# Shaping a nanobody against a Mucilaginibacter phosphopantetheinyl transferase

The target was a 4-phosphopantetheinyl transferase family protein from Mucilaginibacter.

Target sequence: MCLISTGNDIVALDLTDIKRTEQGRFYTQILSNSEQKLYQQVSCPQLPFNQYVWLLWSAKESAYKYLKRLTPELVFSPTQIIIQSLKAPNRSGNDVNVTLWESTCDGEFYSGTIVHLSSTLYFRSKTSASWIATVVDQNESFKNIYWGVKSITENSVESQSAEARYFLIDKLRPYFNDLHFKKSLIGYPVIFNNGNELNIPVSIAHHGNYVSYSFVLDQAKLLSDNCEVDWTA

Starting nanobody, numbered sequentially rather than by an antibody scheme: QVQLVESGGGLVQPGGSLRLSCVASGFTIGFYGMNWFRQAPGKEREFVAGVDFMSDSTYYADSVKGRFTVSRDDAKNTVYLQMNSLKPEDTGVYYCKRGESFDGPDLWGQGTQVTVSS

The predicted pose of the binder on its target:
């Protein structure tokens, strides 16, 4: 039986510390030597180095979440999860602060490859003025991968976690009538319907005023064509 | 082995101070937000204070603002909770938790008892 997984991450850019990020003692704990050289090769003037660090971090954390479901004993070590390639989106845009974005919307994203040991994964990262959202998959097409981001107004730890769960469940509710959220023994989320575990890999993330989800659904017809923009957020 | 170990708890009179430490092993705290939670007998764990990984900003529950200070020392792989002006309602077991932006594995310490006796 082929095991299916997912992993995602969200970074609130306004909560990052540019000075700390650009210190060599800090970023070399995230970026390998090859990834530092990769930055110069990307030739992407709209991506300052501090945002490059957090973009790669989000890809590494997404990959870790993906891999730990398959290898429960895996310990997160950012410099051992290597971004080998990075391609900037075809259109460079400064998105306005987007309050809701989902993979069914027209997308401009960074993409690339991730290597850990003998495994190769692919990632996609959507950026806005305020956040970086990333998802990984074993296939470059992302065919059955659904992911999205929304802003929240109440950002306590409890609110972030609850809103992330609600955001995910709302996207699955058209297909299932009694969804229930639990954590696995090692902490990743698991979805139940009518008391039975679904074979649908899901992931949630939250940071600051943002929550995000990803899930794998082979026959997913739940598509949202709408993106919402909030000029006040 | 990945673990968090709290220390520094004890018995203190109201108005007193304590400093809690949480030492991480098996991972580098610099990649994570680090949080303190507490649990009074018969109650759920509640958030007390934390430091964000990316901004190094600190956050506090309303009940402890101005009295507690969270900090970290990346060189010692340790996070601290300085507790001043302690009140009986601060009594409980204090836990260190590795905070993350994703819903990954929970990592909690074993806890350290703080008792503020009237």
């Amino acid at each position: 039986m082929c095991l299916i997984s997912t992993g995602n991450d969200i970074v609130a850019l306004d909560l990052t510390d540019i000075k700390r990020t650009e210190q060599g003692r800090f970023y070399t704990q995230i970026l390998s030597n090859s990834e530092q050289k990769l930055y110069q090769q990307v030739s992407c003037p709209q991506l300052p180095f501090n945002q490059y660090v957090w973009l790669l971090w989000s890809a590494k954390e997404s990959a870790y979440k993906y891999l730990k479901r398959l290898t429960p004993e895996l310990v997160f070590s950012p410099t051992q999860i290597i971004i080998q390639s990075l391609k900037a989106p075809n259109r460079s845009g400064n998105d306005v602060n987007v309050t809701l974005w989902e993979s069914t919307c027209d997308g401009e994203f960074y993409s690339g490859t991730i290597v850990h040991l003998s495994s190769t994964l692919y990632f996609r990262s959507k950026t806005s003025a305020s956040w970086i959202a990333t998802v990984v998959d074993q296939n470059e097409s992302f065919k059955n991968i659904y992911w999205g981001v929304k802003s929240i107004t109440e950002n306590s730890v409890e609110s972030q976690s609850a809103e992330a769960r609600y955001f995910l469940i709302d996207k699955l509710r058209p297909y299932f009538n009694d969804l229930h959220f639990k954590k696995s023994l090692i902490g990743y989320p698991v979805i139940f319907n009518n008391g039975n575990e679904l074979n649908i890999p899901v992931s949630i993330a939250h940071h600051g005023n943002y929550v995000s989800y990803s899930f794998v659904l082979d026959q997913a017809k739940l598509l949202s064509d709408n993106c919402e923009v909030d000029w006040t957020a | 082995q990945v673990q968090l170990v709290e220390s520094g708890g004890g018995l203190v009179q109201p108005g007193g101070s304590l400093r809690l430490s949480c030492v991480a092993s098996g991972f580098t705290i610099g990649f994570y937000g680090m949080n303190w939670f507490r649990q009074a007998p018969g109650k759920e764990r509640e958030f007390v204070a934390g430091v964000d990984f990316m901004s190094d900003s600190t956050y506090y529950a309303d009940s402890v603002k101005g009295r507690f200070t969270v900090s970290r020392d990346d060189a010692k792989n340790t996070v601290y909770l300085q507790m001043n002006s302690l009140k009986p309602e601060d009594t409980g077991v204090y836990y260190c938790k590795r905070g993350e932006s994703f819903d990954g594995p929970d990592l909690w310490g074993q806890g350290t008892q703080v008792t503020v006796s009237s």

The structures and binding outcomes here are all predictions, with no experimental measurement behind them.

## CDR3 charges and the edge of CDR1

The first candidate carried Asp106Met in CDR3, where the aspartate formed a salt bridge with target Lys183. Set against its parent, the starting nanobody, it was predicted to be the weaker binder and was dropped. Methionine only grazed target Lys183 and Ile186, and binder Met54 lost its backbone hydrogen bond with target Asp17. A neutral side chain apparently offered too little packing to replace the charge pair.

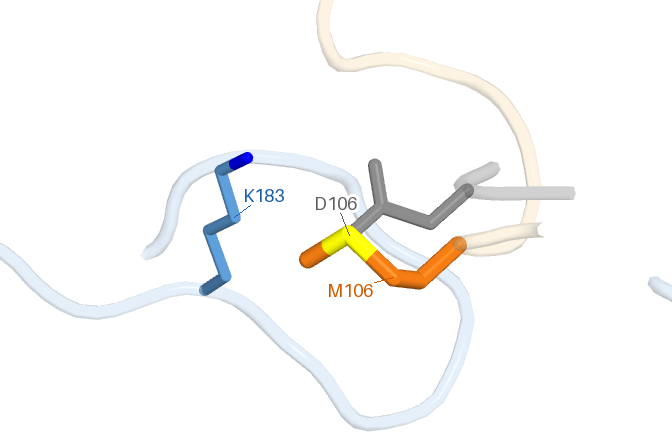
Asp106Met beside target Lys183, with the old side chain in gray, the new one in orange and target residues in blue. The close-ups each come from a single predicted structure, whose polar contacts are dashed; only those that persist from model to model count as bonds in the text.

Gly30Val added a side chain in CDR1, where glycine had no consistent contact with the target. My read of the prediction was a probable gain in affinity, and this candidate became the parent. Valine merely brushed target Gln29, which hardly explained the gain. Its branched side chain may have restrained the loop.

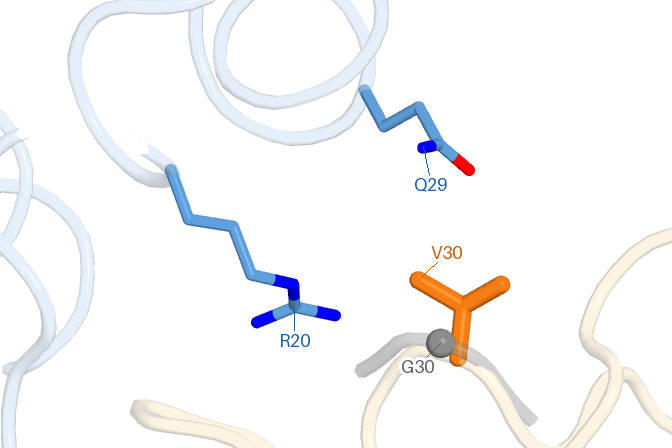
Gly30Val with target Arg20 and Gln29.

Asp103Arg reversed a CDR3 charge. The aspartate made salt bridges with target Arg165 and Lys183, hydrogen-bonded to Ser161 and lay against Ile204. I flagged this candidate as probably looser than the parent in the model, and it was not kept. The pose shifted, and arginine reached target Trp57, Glu61, Tyr64 and Phe76, with a salt bridge to Glu61 and a backbone hydrogen bond to Tyr64. Those gains seemingly could not repay the loss of the aspartate's network and of contacts made by binder Ser55, Ser101 and Gly104.

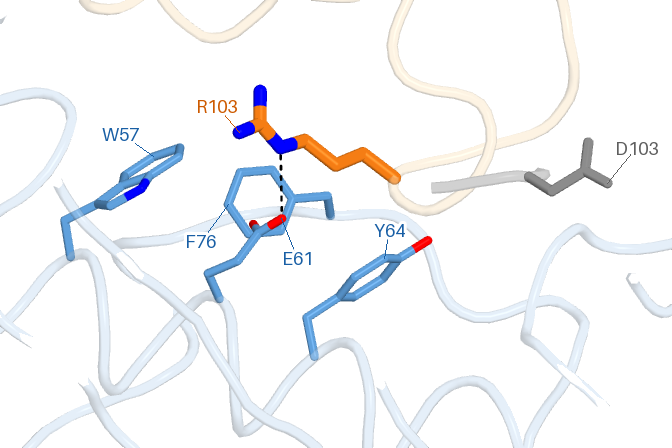
Asp103Arg among target Trp57, Glu61, Tyr64 and Phe76, with the old binder laid onto the new pose.

## CDR2 and the target's aromatic surface

Asp52Arg changed a CDR2 residue that lightly touched target Leu15 and His207. Built from the Val30 parent, it was computed to be the weaker binder and was set aside. Arginine found no stable partner, while binder Ser55 lost its hold on target Leu15 and binder Gly104 its backbone hydrogen bond to target Lys183. The long cationic side chain may have disturbed how the loops sat.

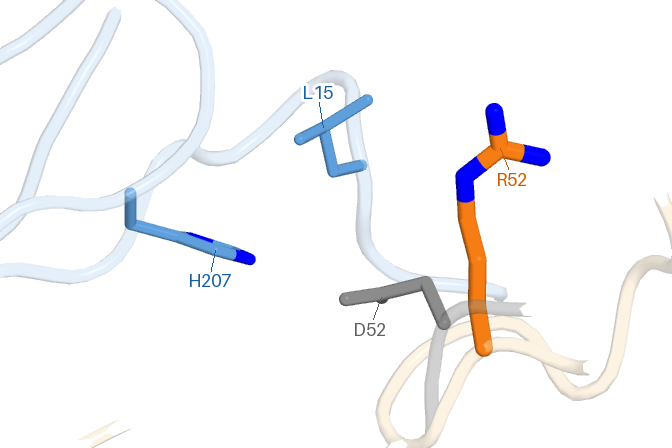
Asp52Arg with target Leu15 and His207.

Tyr59Trp enlarged a CDR2 aromatic that just reached target Leu15. I read the prediction as probably no real difference, so tyrosine stayed. Tryptophan did settle against that leucine, but binder Phe102 lost its packing on target Glu61 and the Gly104 hydrogen bond disappeared again. The gain and the losses may have cancelled.

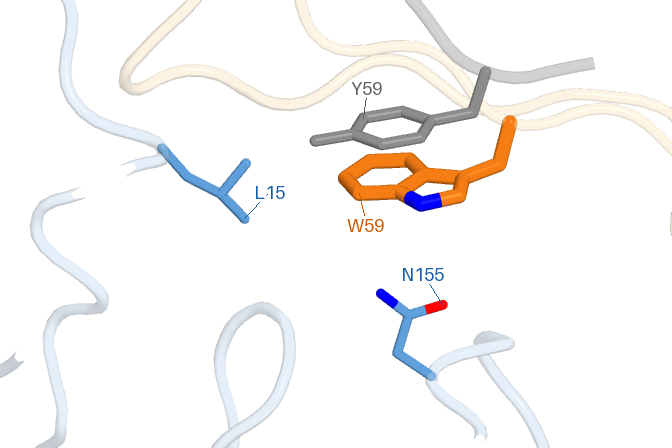
Tyr59Trp with target Leu15 and Asn155.

Phe53Asp replaced a CDR2 ring that rested on target Trp54 and Trp57, at a position that also made a backbone hydrogen bond to target Arg20. The prediction flagged it as probably looser than the parent, and phenylalanine was retained. Aspartate barely met target Arg20 and His207, and neighbouring binder residues Met54 and Ser55 lost contacts too. A small carboxylate was presumably a poor cover for the broad, nonpolar faces of tryptophans.

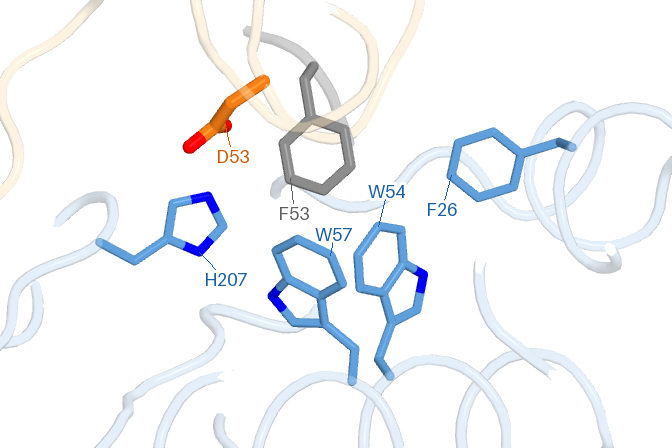
Phe53Asp with target Phe26, Trp54, Trp57 and His207.

## Polar contacts in CDR3 and CDR2

Asp103His returned to the aspartate held by target Ser161, Arg165, Lys183 and Ile204. This variant was modelled as a weaker binder than the parent and went no further. In a shifted pose, histidine lay against target Trp57, Glu61, Tyr64 and Phe76, with hydrogen bonds to Glu61 and Tyr64. Binder Glu100 gained a salt bridge with target Lys183, but binder Asp56 came close to the like charge of target Asp17. As with arginine, giving up a well-connected aspartate seemed the likely cost.

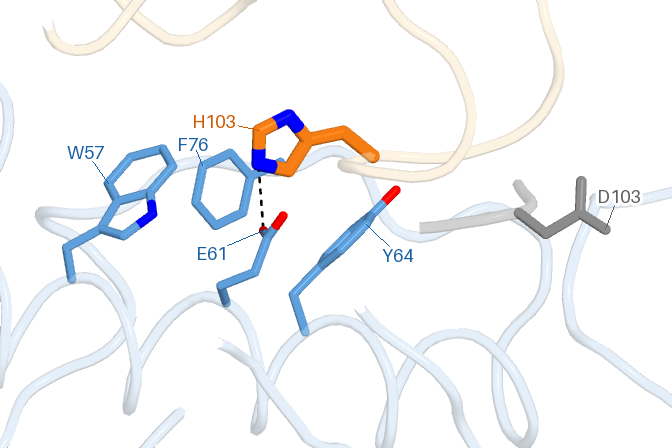
Asp103His among target Trp57, Glu61, Tyr64 and Phe76, with the old binder superimposed on the new pose.

Asp56Glu lengthened a CDR2 acid that leaned on target Arg20 and formed a salt bridge with it. My read was probably no real difference in predicted affinity, and the parent stood. Glutamate kept both interactions, suggesting that the flexible arginine could accommodate either length of acid.

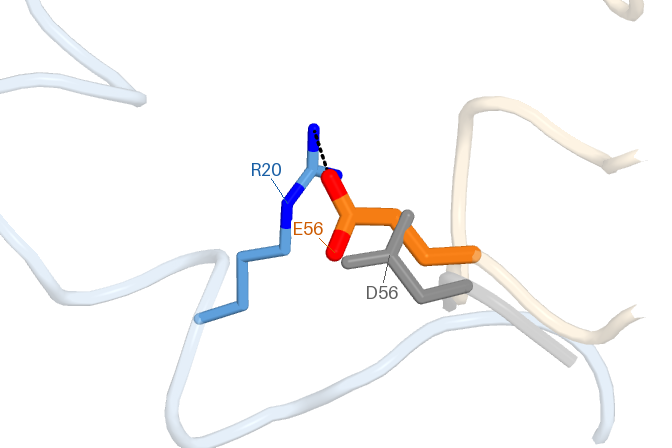
Asp56Glu beside target Arg20.

Phe102Asp put an acid in place of a CDR3 ring packed against target Glu61, Lys65 and Ala205. I flagged it as probably indistinguishable from the parent in predicted binding, and it was not adopted. Aspartate found different partners, hydrogen-bonding to target Ser161 and His206 and contacting Ile204, while binder Asp103 gained a backbone hydrogen bond to target Lys68. New polar contacts plausibly made up for the lost packing.

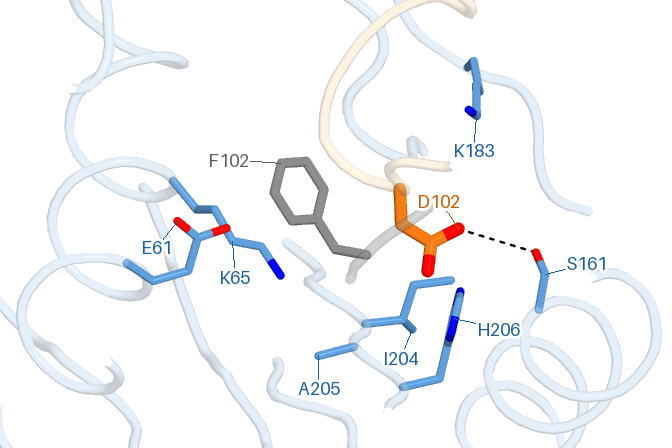
Phe102Asp with target Glu61, Lys65, Ser161, Lys183, Ile204, Ala205 and His206.

## CDR1 and CDR2 around target Leu15, Trp57 and His207

Ser57Tyr placed a ring at a CDR2 position where serine had no lasting target contact. Made from the Val30 parent, it was predicted to be the stronger binder and became the new parent. Tyrosine packed against target Leu15 and the pose moved. Binder Asp52 now hydrogen-bonded to target His207, and binder Phe53 packed on that histidine while giving up its backbone bond to target Arg20. Binder Met54 left target Val11 and Thr16 for Phe26. The benefit may have come from this reseating as well as from the ring itself.

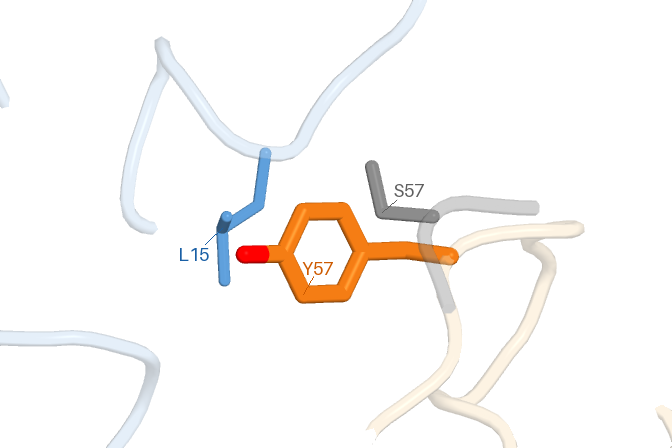
Ser57Tyr beside target Leu15.

Phe31Lys changed the CDR1 ring that lay against target Trp57, Phe76 and Pro78. I read the prediction as a probable large loss in affinity, and the change was discarded. No reliable pose emerged, so lysine's contacts could not be assigned. Burying a charge among aromatic rings and a proline would be expected to be costly.

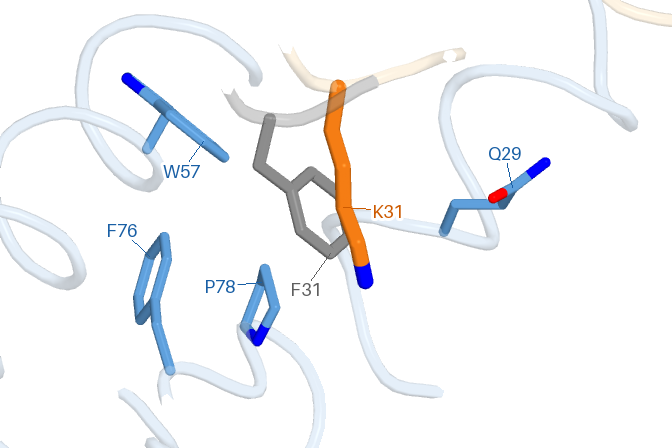
Phe31Lys with target Gln29, Trp57, Phe76 and Pro78.

Asp52Asn removed the charge, while keeping the shape, of the residue now hydrogen-bonded to target His207. The model flagged it as probably far looser than the parent, so aspartate stayed. Asparagine only skimmed the histidine, and the pose shifted. Binder Phe31 left target Phe76, binder Phe53 left target His207, and binder Met54 left target Phe26. I inferred that the carboxylate, a stronger hydrogen-bond acceptor than an amide, helped hold this arrangement.

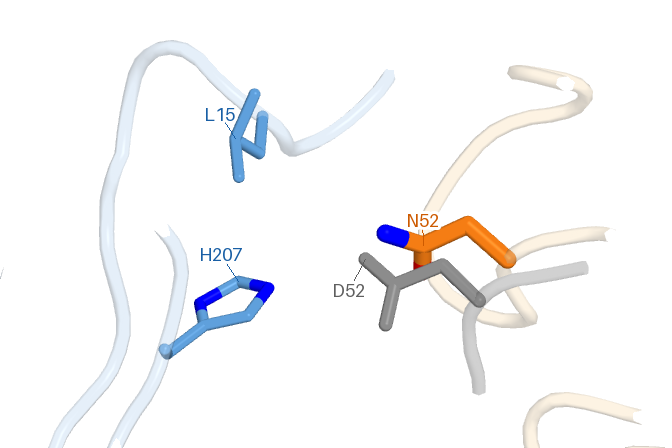
Asp52Asn with target Leu15 and His207.

Asp52Ser put a short hydroxyl side chain in place of the same partner of target His207. This candidate was computed to be much the weaker binder and was also dropped. It gave no trustworthy pose to inspect. Taken with asparagine, it suggested that polarity alone was not enough at this position.

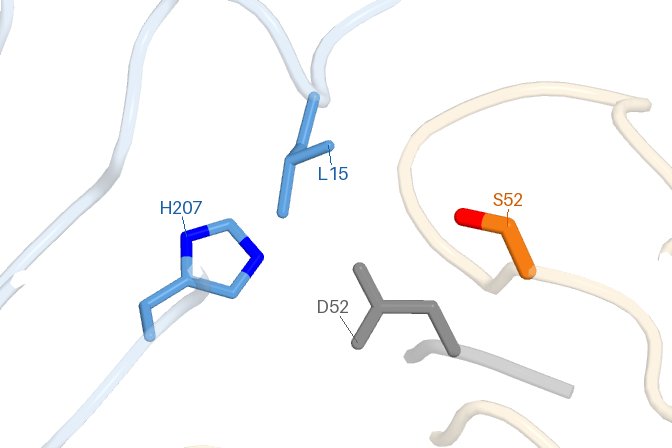
Asp52Ser with target Leu15 and His207.

Tyr57Asn exchanged the ring resting on target Leu15 for a small amide. My read of the model was a probable loss in affinity, and tyrosine was kept. Asparagine scarcely reached the leucine. Binder Phe53 lost target His207, and binder Met54 slid from target Phe26 and Ile30 back to Val11 and Thr16. This resembled the arrangement with serine, supporting the idea that the ring influenced how all of CDR2 sat.

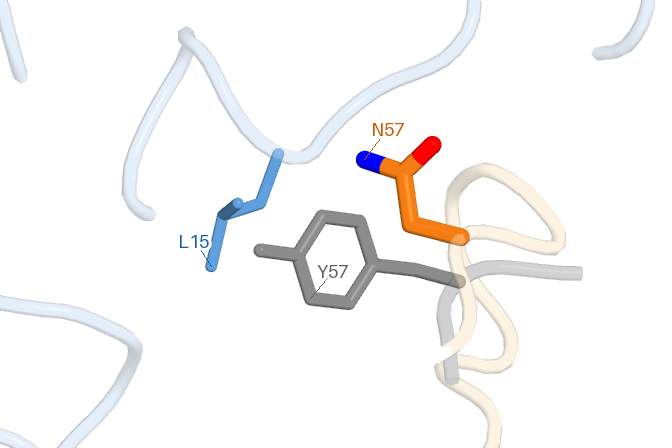
Tyr57Asn beside target Leu15.

## CDR3 between the target's Glu61 helix and Ile186 loop

Asp103Leu was made in the parent carrying Val30 and Tyr57, where the aspartate only brushed target Lys68 and Ile186. I flagged its predicted binding as probably indistinguishable from the parent's, and it was not carried forward. Leucine packed on target Lys65 and Tyr188, but binder Phe31, Phe53 and Met54 each traded contacts. The aspartate now seemed dispensable, although a hydrophobic replacement brought no net benefit.

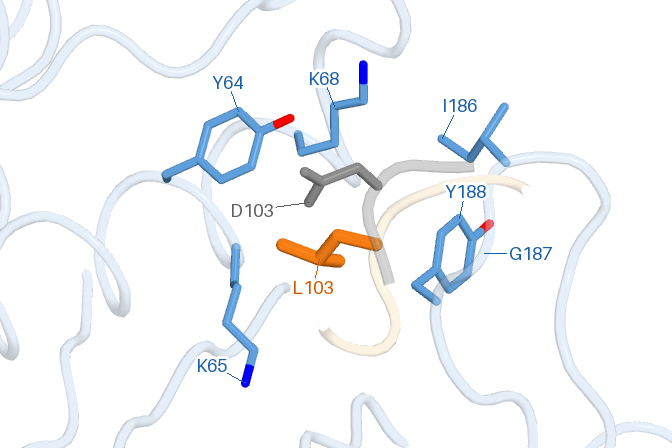
Asp103Leu with target Tyr64, Lys65, Lys68, Ile186, Gly187 and Tyr188.

Asp103Arg was then built from that same parent, again replacing the light contacts with target Lys68 and Ile186. It was predicted to be by far the stronger binder and became the parent. Arginine packed against target Glu61, Tyr64 and Phe76, with a salt bridge to Glu61 and a backbone hydrogen bond to Tyr64. The binder's framework Phe47 also gained target Glu158, and binder Tyr59 gained target Asn155 and Val157.

Arginine had found nearly the same partners in its earlier candidate, and the two parents differed only by Ser57Tyr. The likely difference was what it displaced: earlier an aspartate with salt bridges of its own, now one with little to lose.

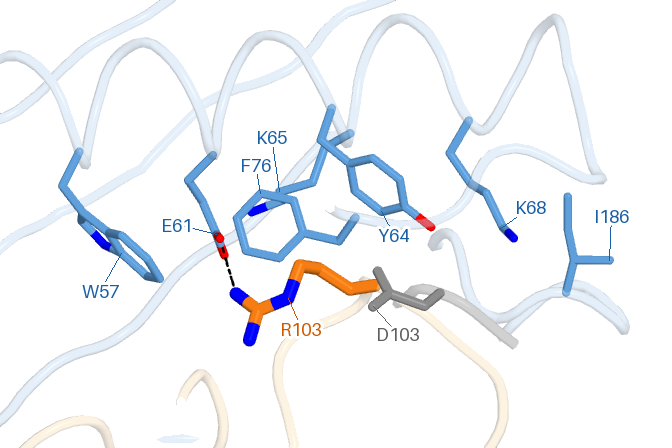
Asp103Arg with target Trp57, Glu61, Tyr64, Lys65, Lys68, Phe76 and Ile186.

Pro105Gly changed a CDR3 proline that sat against target Ile186. I read the computed result as a probable large loss in affinity, and proline remained. Glycine made no persistent contact and the pose shifted, taking binder Phe53 off target His207 and binder Met54 off target Phe26 and Gln29. Proline probably supplied both nonpolar packing and a backbone restraint whose effects reached across the interface.

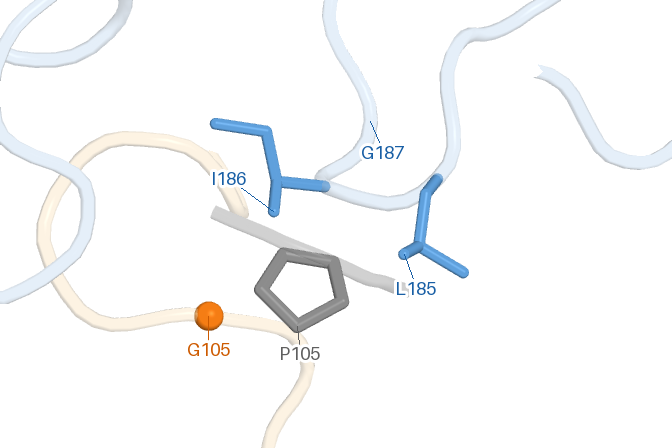
Pro105Gly with target Leu185, Ile186 and Gly187.

## The interface as a whole

The best design carried Gly30Val + Ser57Tyr + Asp103Arg. It was predicted to bind far better than the starting nanobody, and its interface was modelled with confidence.

Final sequence: QVQLVESGGGLVQPGGSLRLSCVASGFTIVFYGMNWFRQAPGKEREFVAGVDFMSDYTYYADSVKGRFTVSRDDAKNTVYLQMNSLKPEDTGVYYCKRGESFRGPDLWGQGTQVTVSS

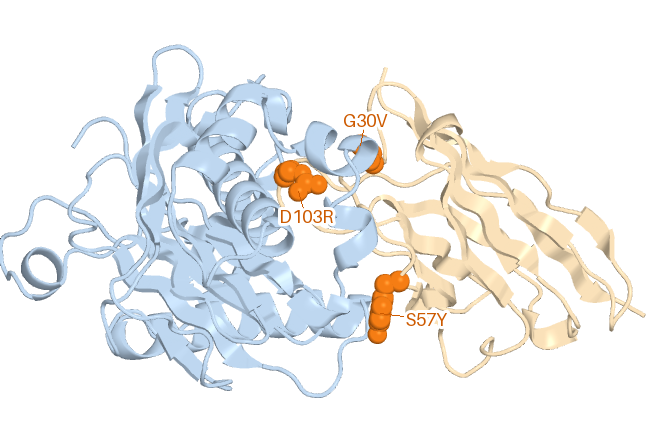
The final complex, with the target in pale blue, the binder in pale orange and the side chains that differ from the start as orange spheres.

The predictions favored a hydrophobic core of binder Phe31, Phe53 and Met54 around target Trp57 and its nonpolar neighbours, though Met54 itself was never varied. Beside that core, they favored aspartate at binder position 52 for target His207 and tyrosine at 57 for target Leu15. Either acid served at binder position 56 opposite target Arg20, and tryptophan at 59 offered no advantage when tried. Valine was preferred to glycine at 30, for reasons the contacts left unclear.

In CDR3, they favored proline at 105 against target Ile186 and aspartate at 106 for target Lys183, which also paired with binder Glu100. Arginine at 103, facing target Glu61, Tyr64 and Phe76, was favored only once binder Tyr57 was present. Binder Phe102 ended up against target Phe181, Lys183, Pro189 and Ile204, so its earlier tolerance of aspartate may not carry over.

The predictions argued against replacing the binder's core rings with charged residues, substituting even a similar polar residue for Asp52, removing the charge of Asp106 or loosening Pro105 to glycine. They also cautioned against treating a rejected change as settled once the pose had moved.